# Heavy- and light-chain contacts of an antibody Fv on a phage tail protein

## The target and its site

The target is a phage tail protein from *Salmonella enterica*, and the sequence shown may be only one domain of it. The binder is an antibody Fv, a heavy variable domain paired with a light one.

Target sequence: SPLTCTPALLNLLAYDRDISRFDGEPLELFRRRVAYAFVNARDAGSVEGFISIFERLGIGYVELLERQPGIDWDVIQVRVTDSQIATNTQLMIQIIRQYGRTCRRYQFEVITSEQ

Starting binder sequence: VH: EVQLQQSGPELVRPGASMKISCKASGYTITDHNMNWVKQSHGKNLEWIGLIYTLTGNTSYNQKFKGKATLTVDKSSSTAYMELLSLTSEDSAVYYCARTNYKKGSLRAMDYWGQGTTLTVSS VL: QAVVTQESALTTSPGETVTLTCRSSTGAVTTSNYANWVQEKPDHLFTGLIGGTSNRFPGVPARFSGSLIGDKAALTITGAQTEDEAIYFCALAFGPLRVFGGGTKLTVL

Modelled complex:
Amino acid sequence: SPLTCTPALLNLLAYDRDISRFDGEPLELFRRRVAYAFVNARDAGSVEGFISIFERLGIGYVELLERQPGIDWDVIQVRVTDSQIATNTQLMIQIIRQYGRTCRRYQFEVITSEQ
Amino acid sequence: EVQLQQSGPELVRPGASMKISCKASGYTITDHNMNWVKQSHGKNLEWIGLIYTLTGNTSYNQKFKGKATLTVDKSSSTAYMELLSLTSEDSAVYYCARTNYKKGSLRAMDYWGQGTTLTVSS
Amino acid sequence: QAVVTQESALTTSPGETVTLTCRSSTGAVTTSNYANWVQEKPDHLFTGLIGGTSNRFPGVPARFSGSLIGDKAALTITGAQTEDEAIYFCALAFGPLRVFGGGTKLTVL
Repeated sequence: SPLTCTPALLNLLAYDRDISRFDGEPLELFRRRVAYAFVNARDAGSVEGFISIFERLGIGYVELLERQPGIDWDVIQVRVTDSQIATNTQLMIQIIRQYGRTCRRYQFEVITSEQ
Repeated sequence: EVQLQQSGPELVRPGASMKISCKASGYTITDHNMNWVKQSHGKNLEWIGLIYTLTGNTSYNQKFKGKATLTVDKSSSTAYMELLSLTSEDSAVYYCARTNYKKGSLRAMDYWGQGTTLTVSS
Repeated sequence: QAVVTQESALTTSPGETVTLTCRSSTGAVTTSNYANWVQEKPDHLFTGLIGGTSNRFPGVPARFSGSLIGDKAALTITGAQTEDEAIYFCALAFGPLRVFGGGTKLTVL
């Protein structure tokens, strides 16, 4: 299991699953990304599934907003709280790069945690 | 064997604060998020919130924002819930419950602690 | 605010099939509500049975199954046993929020 295996096997599984450890990534998070790579890839094909990846990897619940007034058609807004983005920016970028829709641009819409 | 062992029952005065602990064993605490649930009158369950134990992020039921604060100490494998400004309405049994992620069982609570009875008396 | 409604009580007999339901005030229950079924036995003993609508947790007997039936989430016990006498709660997710039903007391006579 990627959650408990040796570092050598973990790196092999990560390579096989197209998961690269980003700078400063805690080992526990990296193991989780490798362990759930298949489920995350499967879920990336729907809006609800894509949102679930953020929760599964510990960011929490985010909203996806498409076709908003005054926003270009190809822009998807990821609505997040200030606390979510302050501590999870690199992970969010990796999720978008790995599982986001092609031919779309993503931007963060930051709201206060009181909302 | 997965176990969630909660701290013992508490009797407190109105206006006080208290902290309930939930020690996880049989698994690595950062592999599963931790929910907290209130049971009133021996029947009704209310979800208080969730701590994402890997990142420290929290998500609260709006009803409990300002009442409950969730934290985790990874080194002791213990999750905590602090309840503030206690009133008689806070008298209840409180549970920790971990999230299971197998096969997309997102947000599902599989293992529960034994419960911590809080009595707030004036 | 969402309200989750369950039968207050149901009675069955050993060997019978019984179905408990879980309804949402906001509309039809879908897989996006991530239905979770939990069993409470005497002295506050809570055990998760099913998550994500239909995914049975390890160690849960095969007689327990979860599904969507019409507009509701459902827990079906196929071949009920006397030890299945308990209170069963469902919980539904609404965005970040989780809401429990009032629980169904299942009696097995």

Residues are numbered sequentially along each chain shown. The prefixes H: and L: mark the binder's heavy and light chains; residues without a prefix belong to the target.

The site combines helical residues, among them Glu28, Leu29, Arg32, Glu48, Glu55, Arg56, Ser83 and Gln84, with loop residues such as Gly58, Ile59, Gly60 and Tyr61. It therefore offers acidic and basic groups beside small greasy patches.

Both the structures and the binding outcomes below are computed from models of the target and binder in complex, not measured. Whether any of these designs binds in reality is unknown. The starting design, the first incumbent, has no reliably modelled arrangement on the target.

## CDR-H3 and CDR-L1

Once H:p.Leu106Gly/L:p.Ser32Gly is introduced, the predicted interaction between this binder and the target weakens. The incumbent stays. H:Leu106 lies in CDR-H3 and L:Ser32 in CDR-L1, and both mutations strip away a side chain, one greasy and one a small hydroxyl. Neither the incumbent nor the mutant is placed with confidence, so no contacts are available to explain the loss, and it cannot be divided between the two positions.

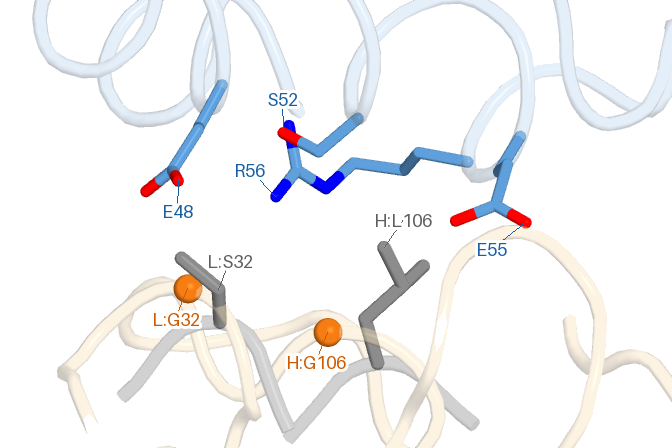
Close-up of H:p.Leu106Gly/L:p.Ser32Gly, with the old side chains in gray, the new residues in orange and target residues Glu48, Ser52, Glu55 and Arg56 in blue. Only one of the repeated predictions is pictured each time, with dashes for its possible hydrogen bonds; a bond that most other predictions lack is treated as absent in the text.

## The CDR-H2 loop

When H:p.Asn57Leu is modelled, the complex with the target is predicted to be greatly stabilized. This mutant becomes the incumbent. Position 57 is in CDR-H2, and the original H:Asn57 has no dependable contacts to describe. H:Leu57 rests against the target's Ile59, Ser83 and Gln84. The likely reason is that a greasy side chain suits the surface around Ile59 better than a polar amide does.

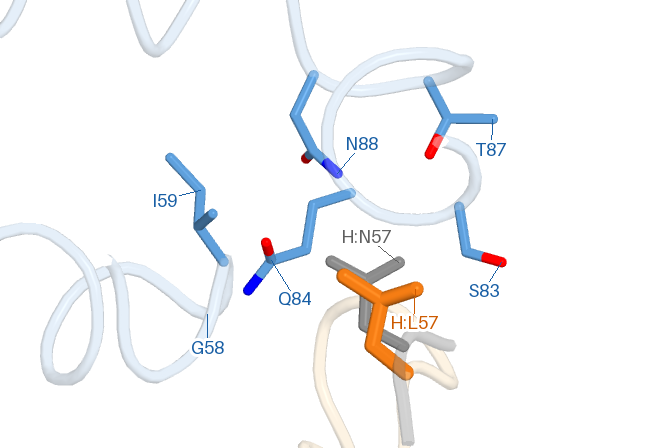
Close-up of H:p.Asn57Leu beside target residues Gly58, Ile59, Ser83, Gln84, Thr87 and Asn88.

The H:p.Leu57Arg variant is predicted to bind the target far worse than the incumbent, which is kept. H:Leu57 sits against Ile59, Ser83 and Gln84; with H:Arg57 in its place, the model no longer gives a trustworthy arrangement. Arginine is longer and carries a positive charge, which probably makes it a poor substitute for leucine on this partly greasy patch.

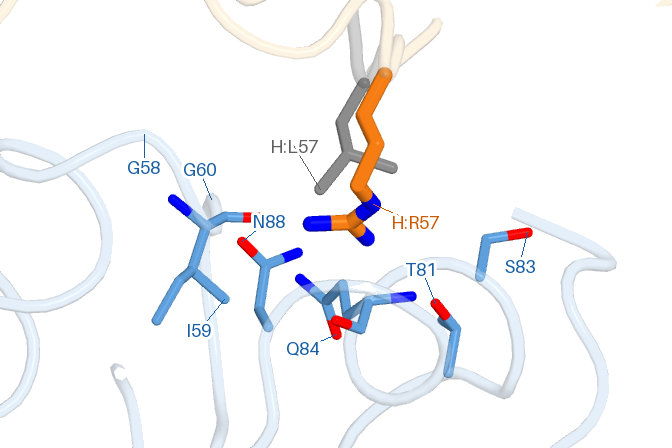
Close-up of H:p.Leu57Arg, laid onto the earlier design's pose, with target residues Ile59, Ser83 and Gln84 among those drawn.

According to the prediction, H:p.Leu57Ser makes the binder much worse at holding the target, and H:Leu57 remains in the incumbent. Leucine's contacts with Ile59, Ser83 and Gln84 have no reliable counterpart in the mutant. Serine is small and polar, so it presumably cannot supply the greasy surface that leucine offers here.

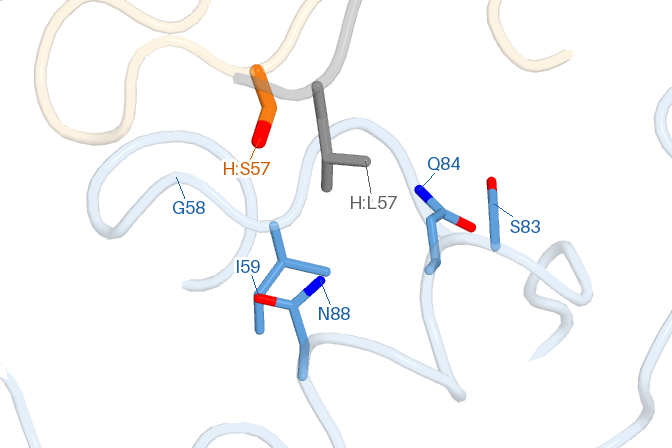
Close-up of H:p.Leu57Ser beside target residues Gly58, Ile59, Ser83, Gln84 and Asn88.

The next mutant is H:p.Leu54Pro/L:p.Tyr34Arg, and it is predicted to hurt binding to the target severely. The incumbent is unchanged. In it, H:Leu54 of CDR-H2 lies against the target's Glu28, Leu29 and Arg32, while L:Tyr34 of CDR-L1 makes only slight contact with Glu48 and Ser52. Neither replacement has a confidently modelled position. Proline restricts the backbone, which may disturb CDR-H2, but the two mutations arrive together and their effects cannot be separated.

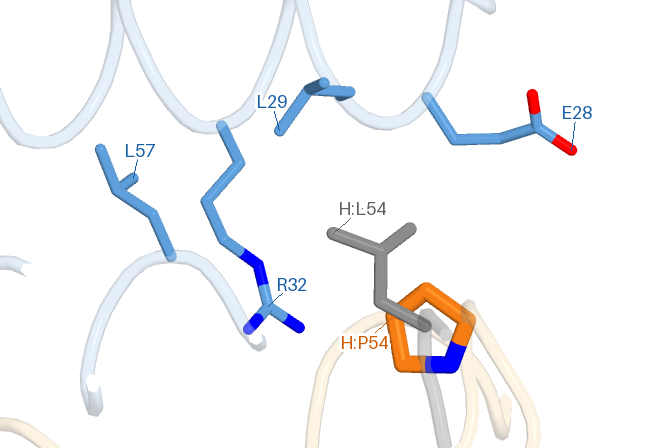
Close-up of H:p.Leu54Pro, laid onto the earlier design's pose, with target residues Glu28, Leu29, Arg32 and Leu57.

Once H:p.Leu54Tyr is introduced, the predicted interaction between this binder and the target weakens drastically. The incumbent keeps H:Leu54, which lies against Glu28, Leu29 and Arg32. H:Tyr54 yields no credible placement in the model. Here a single mutation is responsible, and the simplest inference is that the larger aromatic ring does not fit where leucine does.

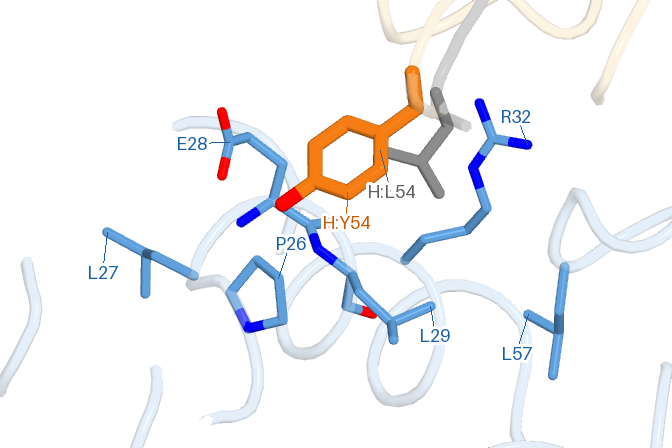
Close-up of H:p.Leu54Tyr, laid onto the earlier design's pose, with target residues Glu28, Leu29 and Arg32 among those drawn.

When H:p.Leu57Val is modelled, the predicted stability of the complex is essentially unaffected. With no clear gain, the incumbent retains leucine. H:Val57 touches Gly58, Ile59, Ser83, Gln84 and Asn88 only lightly, where H:Leu57 lies more firmly against Ile59, Ser83 and Gln84. Elsewhere, the side chain of H:Tyr101 gains a hydrogen bond to the backbone of the target's Glu55. Valine is smaller but still greasy, which may be why it is tolerated.

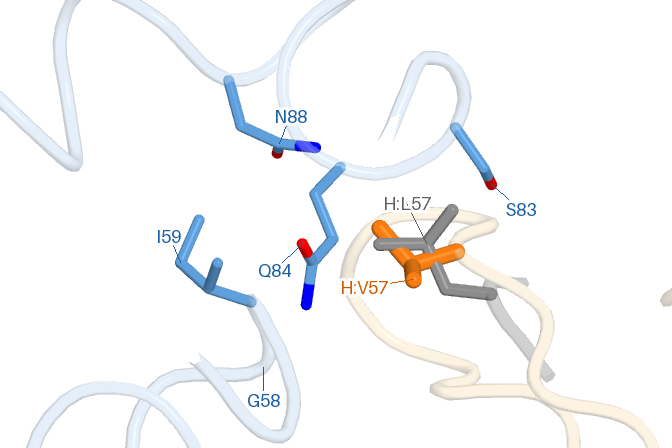
Close-up of H:p.Leu57Val beside target residues Gly58, Ile59, Ser83, Gln84 and Asn88.

## CDR-H3 beside the target's arginines

The H:p.Tyr101Arg variant is predicted to bind the target worse, so the incumbent stands. H:Tyr101, in CDR-H3, lies against the target's Arg56; H:Arg101 instead makes faint contact with Tyr36. There are gains elsewhere: H:Asp31 forms a salt bridge with Arg32, and H:Lys103 both contacts Asp43 and forms a salt bridge with it. These do not rescue the prediction. A likely reason is that a second positive charge is unwelcome near Arg56.

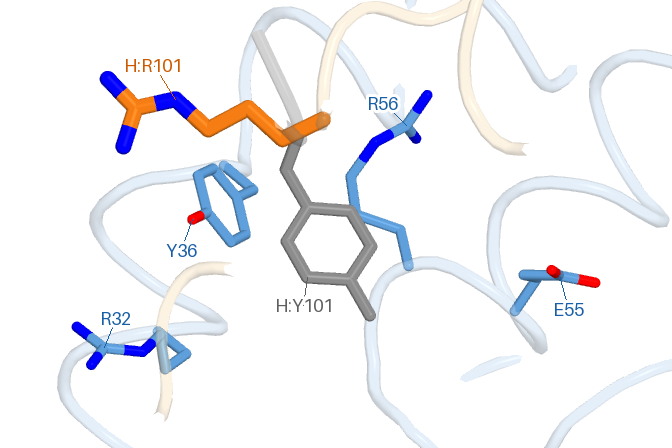
Close-up of H:p.Tyr101Arg beside target residues Arg32, Tyr36, Glu55 and Arg56.

## CDR-H2 again

According to the prediction, H:p.Leu57Phe makes the binder far worse at holding the target. The incumbent still carries H:Leu57, with its contacts to Ile59, Ser83 and Gln84. The phenylalanine mutant has no position the model supports with confidence. Phenylalanine is greasy too, so greasiness alone does not seem to be enough; its greater bulk is the probable difficulty.

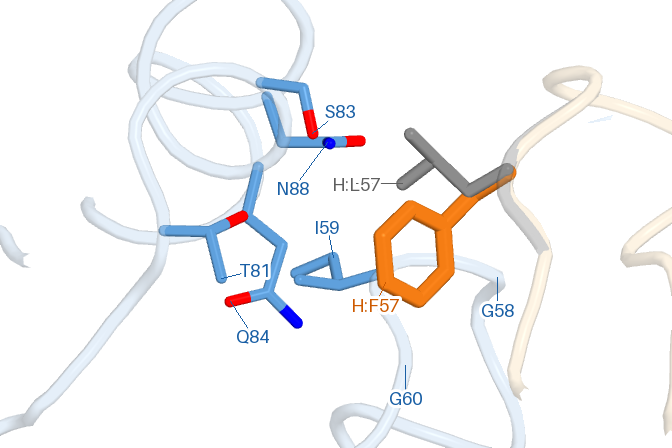
Close-up of H:p.Leu57Phe, with target residues Ile59, Ser83 and Gln84 among those drawn.

The double mutant H:p.Leu54Arg/H:p.Thr55Met is also predicted to be much poorer at binding the target, and it is not carried forward. In the incumbent, H:Leu54 meets Glu28, Leu29 and Arg32, while the neighbouring H:Thr55 rests on Gly58 and uses its side chain to hydrogen-bond that residue's backbone. Neither new side chain can be placed reliably. Methionine lacks threonine's hydroxyl, so losing that hydrogen bond may contribute, though the share due to each mutation is unknown.

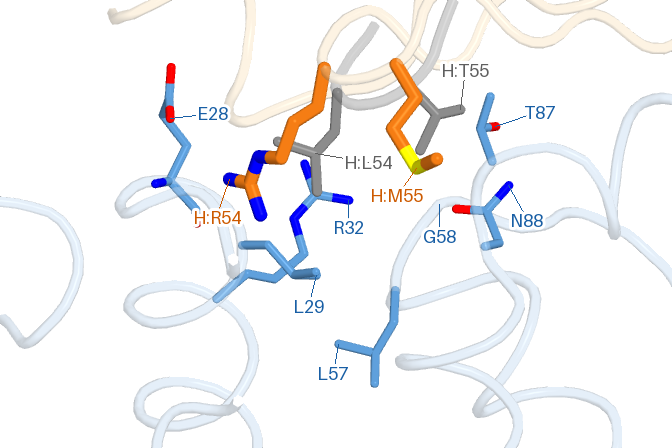
Close-up of H:p.Leu54Arg/H:p.Thr55Met, laid onto the earlier design's pose, with target residues Glu28, Leu29, Arg32 and Gly58 among those drawn.

Once H:p.Leu54Ile is introduced, the predicted interaction between this binder and the target strengthens. The mutant becomes the incumbent, now carrying H:Ile54 together with H:Leu57. Isoleucine meets the same target residues as leucine did: Glu28, Leu29 and Arg32. The two side chains are equally greasy in character and differ mainly in where they branch. The listed contacts therefore do not explain the improvement.

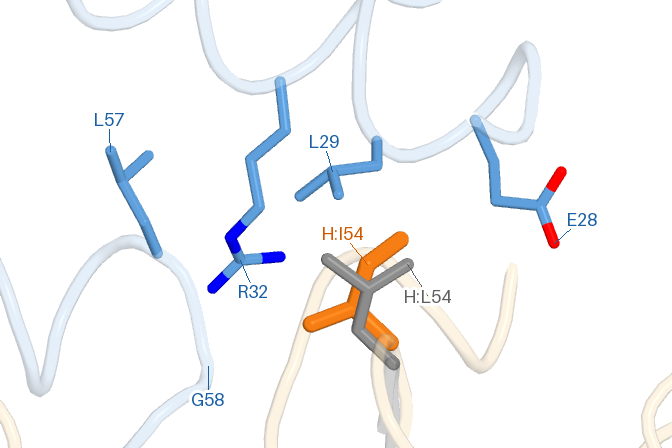
Close-up of H:p.Leu54Ile beside target residues Glu28, Leu29, Arg32, Leu57 and Gly58.

## CDR-H2 and CDR-H3 together

When H:p.Tyr52Asp/H:p.Leu106Phe is modelled, the complex with the target is predicted to be strongly destabilized. The incumbent is retained. Its H:Tyr52, in CDR-H2, hydrogen-bonds Glu55 and lies against Glu55, Gly58 and Gly60; its H:Leu106, in CDR-H3, covers Ser52, Glu55 and Arg56. In the mutant, H:Asp52 forms a salt bridge with Arg56, and H:Phe106 moves to Glu48, Ile51 and Tyr61. The whole binder adopts a different pose, so the new salt bridge evidently does not compensate, and neither mutation can be singled out.

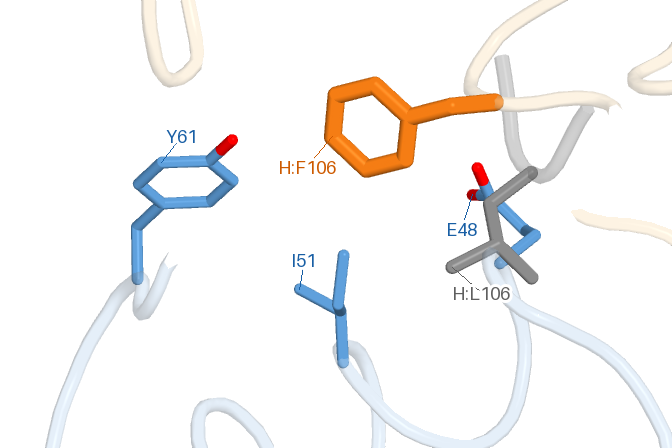
Close-up of H:p.Leu106Phe, with the old binder laid onto the new pose, beside target residues Glu48, Ile51 and Tyr61.

The H:p.Leu57Arg mutation returns, this time beside H:Ile54, and is again predicted to leave the binder far worse at binding the target. The incumbent keeps H:Leu57 on Ile59, Ser83 and Gln84, and H:Arg57 once more lacks a dependable placement. The earlier inference still fits: a long, charged side chain is ill suited to this patch, whichever of the two residues occupies position 54.

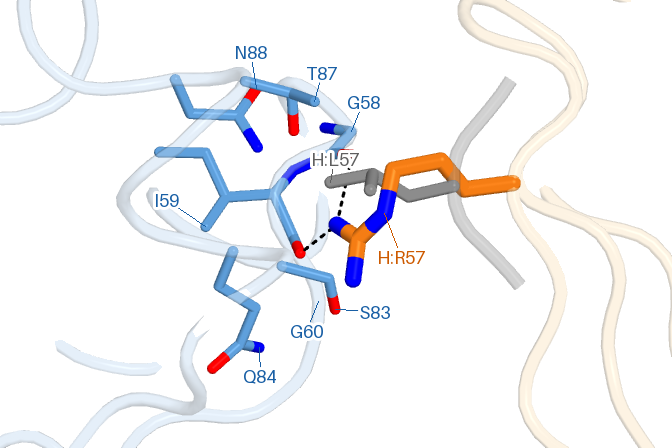
Close-up of H:p.Leu57Arg in the background carrying H:Ile54, with target residues Ile59, Ser83 and Gln84 among those drawn.

According to the prediction, H:p.Ile54Met makes the binder much worse at holding the target, and isoleucine stays in the incumbent. H:Met54 still reaches Glu28, Leu29 and Arg32, just as H:Ile54 does. Nearby, H:Thr30 gains a hydrogen bond to Glu28, while H:Lys74 loses its salt bridge with the same residue. That lost charge pairing may contribute, but the contacts do not account for so large a drop.

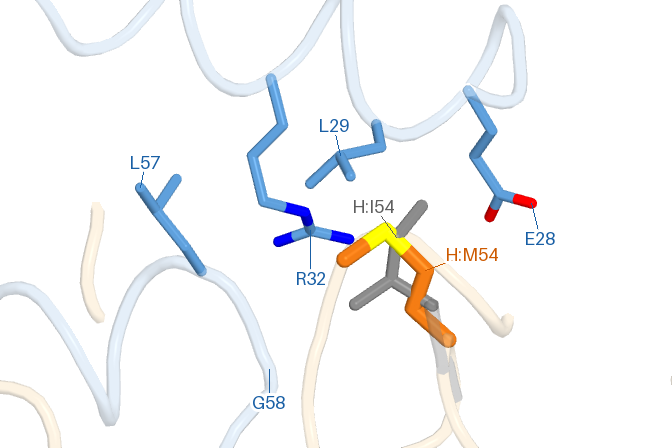
Close-up of H:p.Ile54Met beside target residues Glu28, Leu29, Arg32, Leu57 and Gly58.

The mutant H:p.Tyr101Phe/H:p.Arg107Lys is predicted to help binding to the target, and it replaces the incumbent. Both positions are in CDR-H3. H:Tyr101 hydrogen-bonds and lies against Arg32, whereas H:Phe101 lies against Arg56. H:Arg107 contacts Glu55 and forms a salt bridge with it; H:Lys107 keeps the contact without the salt bridge. Phenylalanine preserves the aromatic ring, which may matter beside an arginine, but the contacts do not fully explain the gain, nor can it be assigned to either mutation.

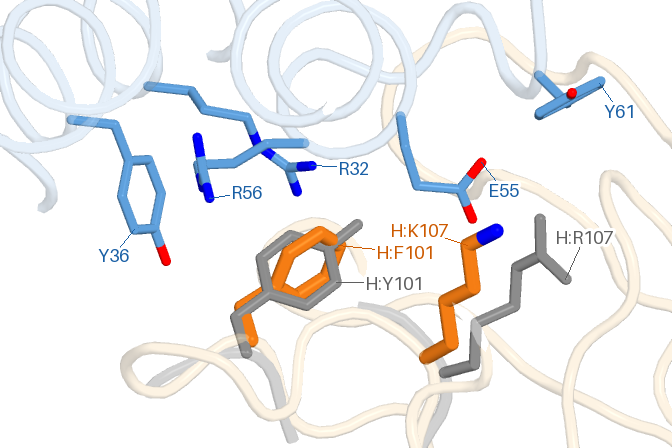
Close-up of H:p.Tyr101Phe/H:p.Arg107Lys beside target residues Arg32, Tyr36, Glu55, Arg56 and Tyr61.

## The resulting interface

This last mutant is the best design overall, predicted to bind far better than the starting one. It differs from the start by H:p.Asn57Leu, H:p.Leu54Ile, H:p.Tyr101Phe and H:p.Arg107Lys, and its interface is modelled with confidence.

Final binder sequence: VH: EVQLQQSGPELVRPGASMKISCKASGYTITDHNMNWVKQSHGKNLEWIGLIYTITGLTSYNQKFKGKATLTVDKSSSTAYMELLSLTSEDSAVYYCARTNFKKGSLKAMDYWGQGTTLTVSS VL: QAVVTQESALTTSPGETVTLTCRSSTGAVTTSNYANWVQEKPDHLFTGLIGGTSNRFPGVPARFSGSLIGDKAALTITGAQTEDEAIYFCALAFGPLRVFGGGTKLTVL

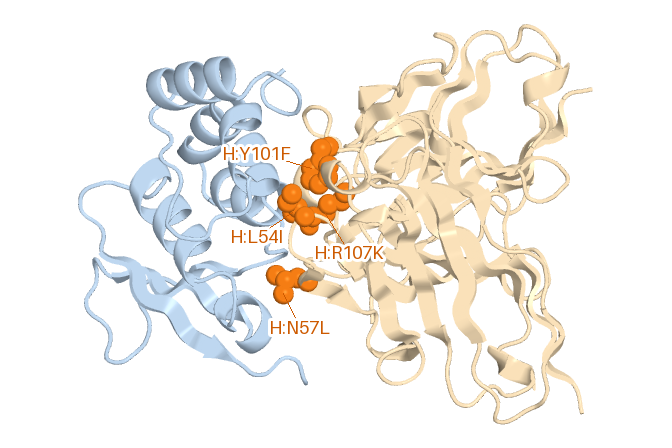
The whole final complex, with the target in pale blue, the binder in pale orange and the side chains that differ from the start as orange spheres.

## What this target wants from a binder

The predictions favor a heavy-chain-led interface centred on CDR-H2. Position H:57 calls for a mid-sized aliphatic side chain against Ile59, Ser83 and Gln84: leucine serves, and valine does about as well. Arginine, serine and phenylalanine are each predicted to be far worse than leucine there, and the original asparagine is too. Position H:54, facing Glu28, Leu29 and Arg32, is more exacting. Isoleucine is favored over leucine, while tyrosine and methionine fail as single mutations; proline and arginine also look poor, but only in company with other changes.

Around these, H:Thr55 bonds to Gly58's backbone, H:Tyr52 reaches Glu55, and H:Leu106 covers Ser52, Glu55 and Arg56. Keeping all three is prudent, though their replacements were never tested alone. At H:101 an aromatic residue is preferred to arginine, and phenylalanine looks promising when paired with H:Lys107.

Charge helps where it meets its opposite: H:Lys74 pairs with Glu28 and L:Arg98 with Glu55. The light chain adds L:Ser32 on Glu48 and L:Pro96 on Tyr61. The broader caution is that a new salt bridge, or an unchanged set of contacts, does not guarantee a better predicted binder.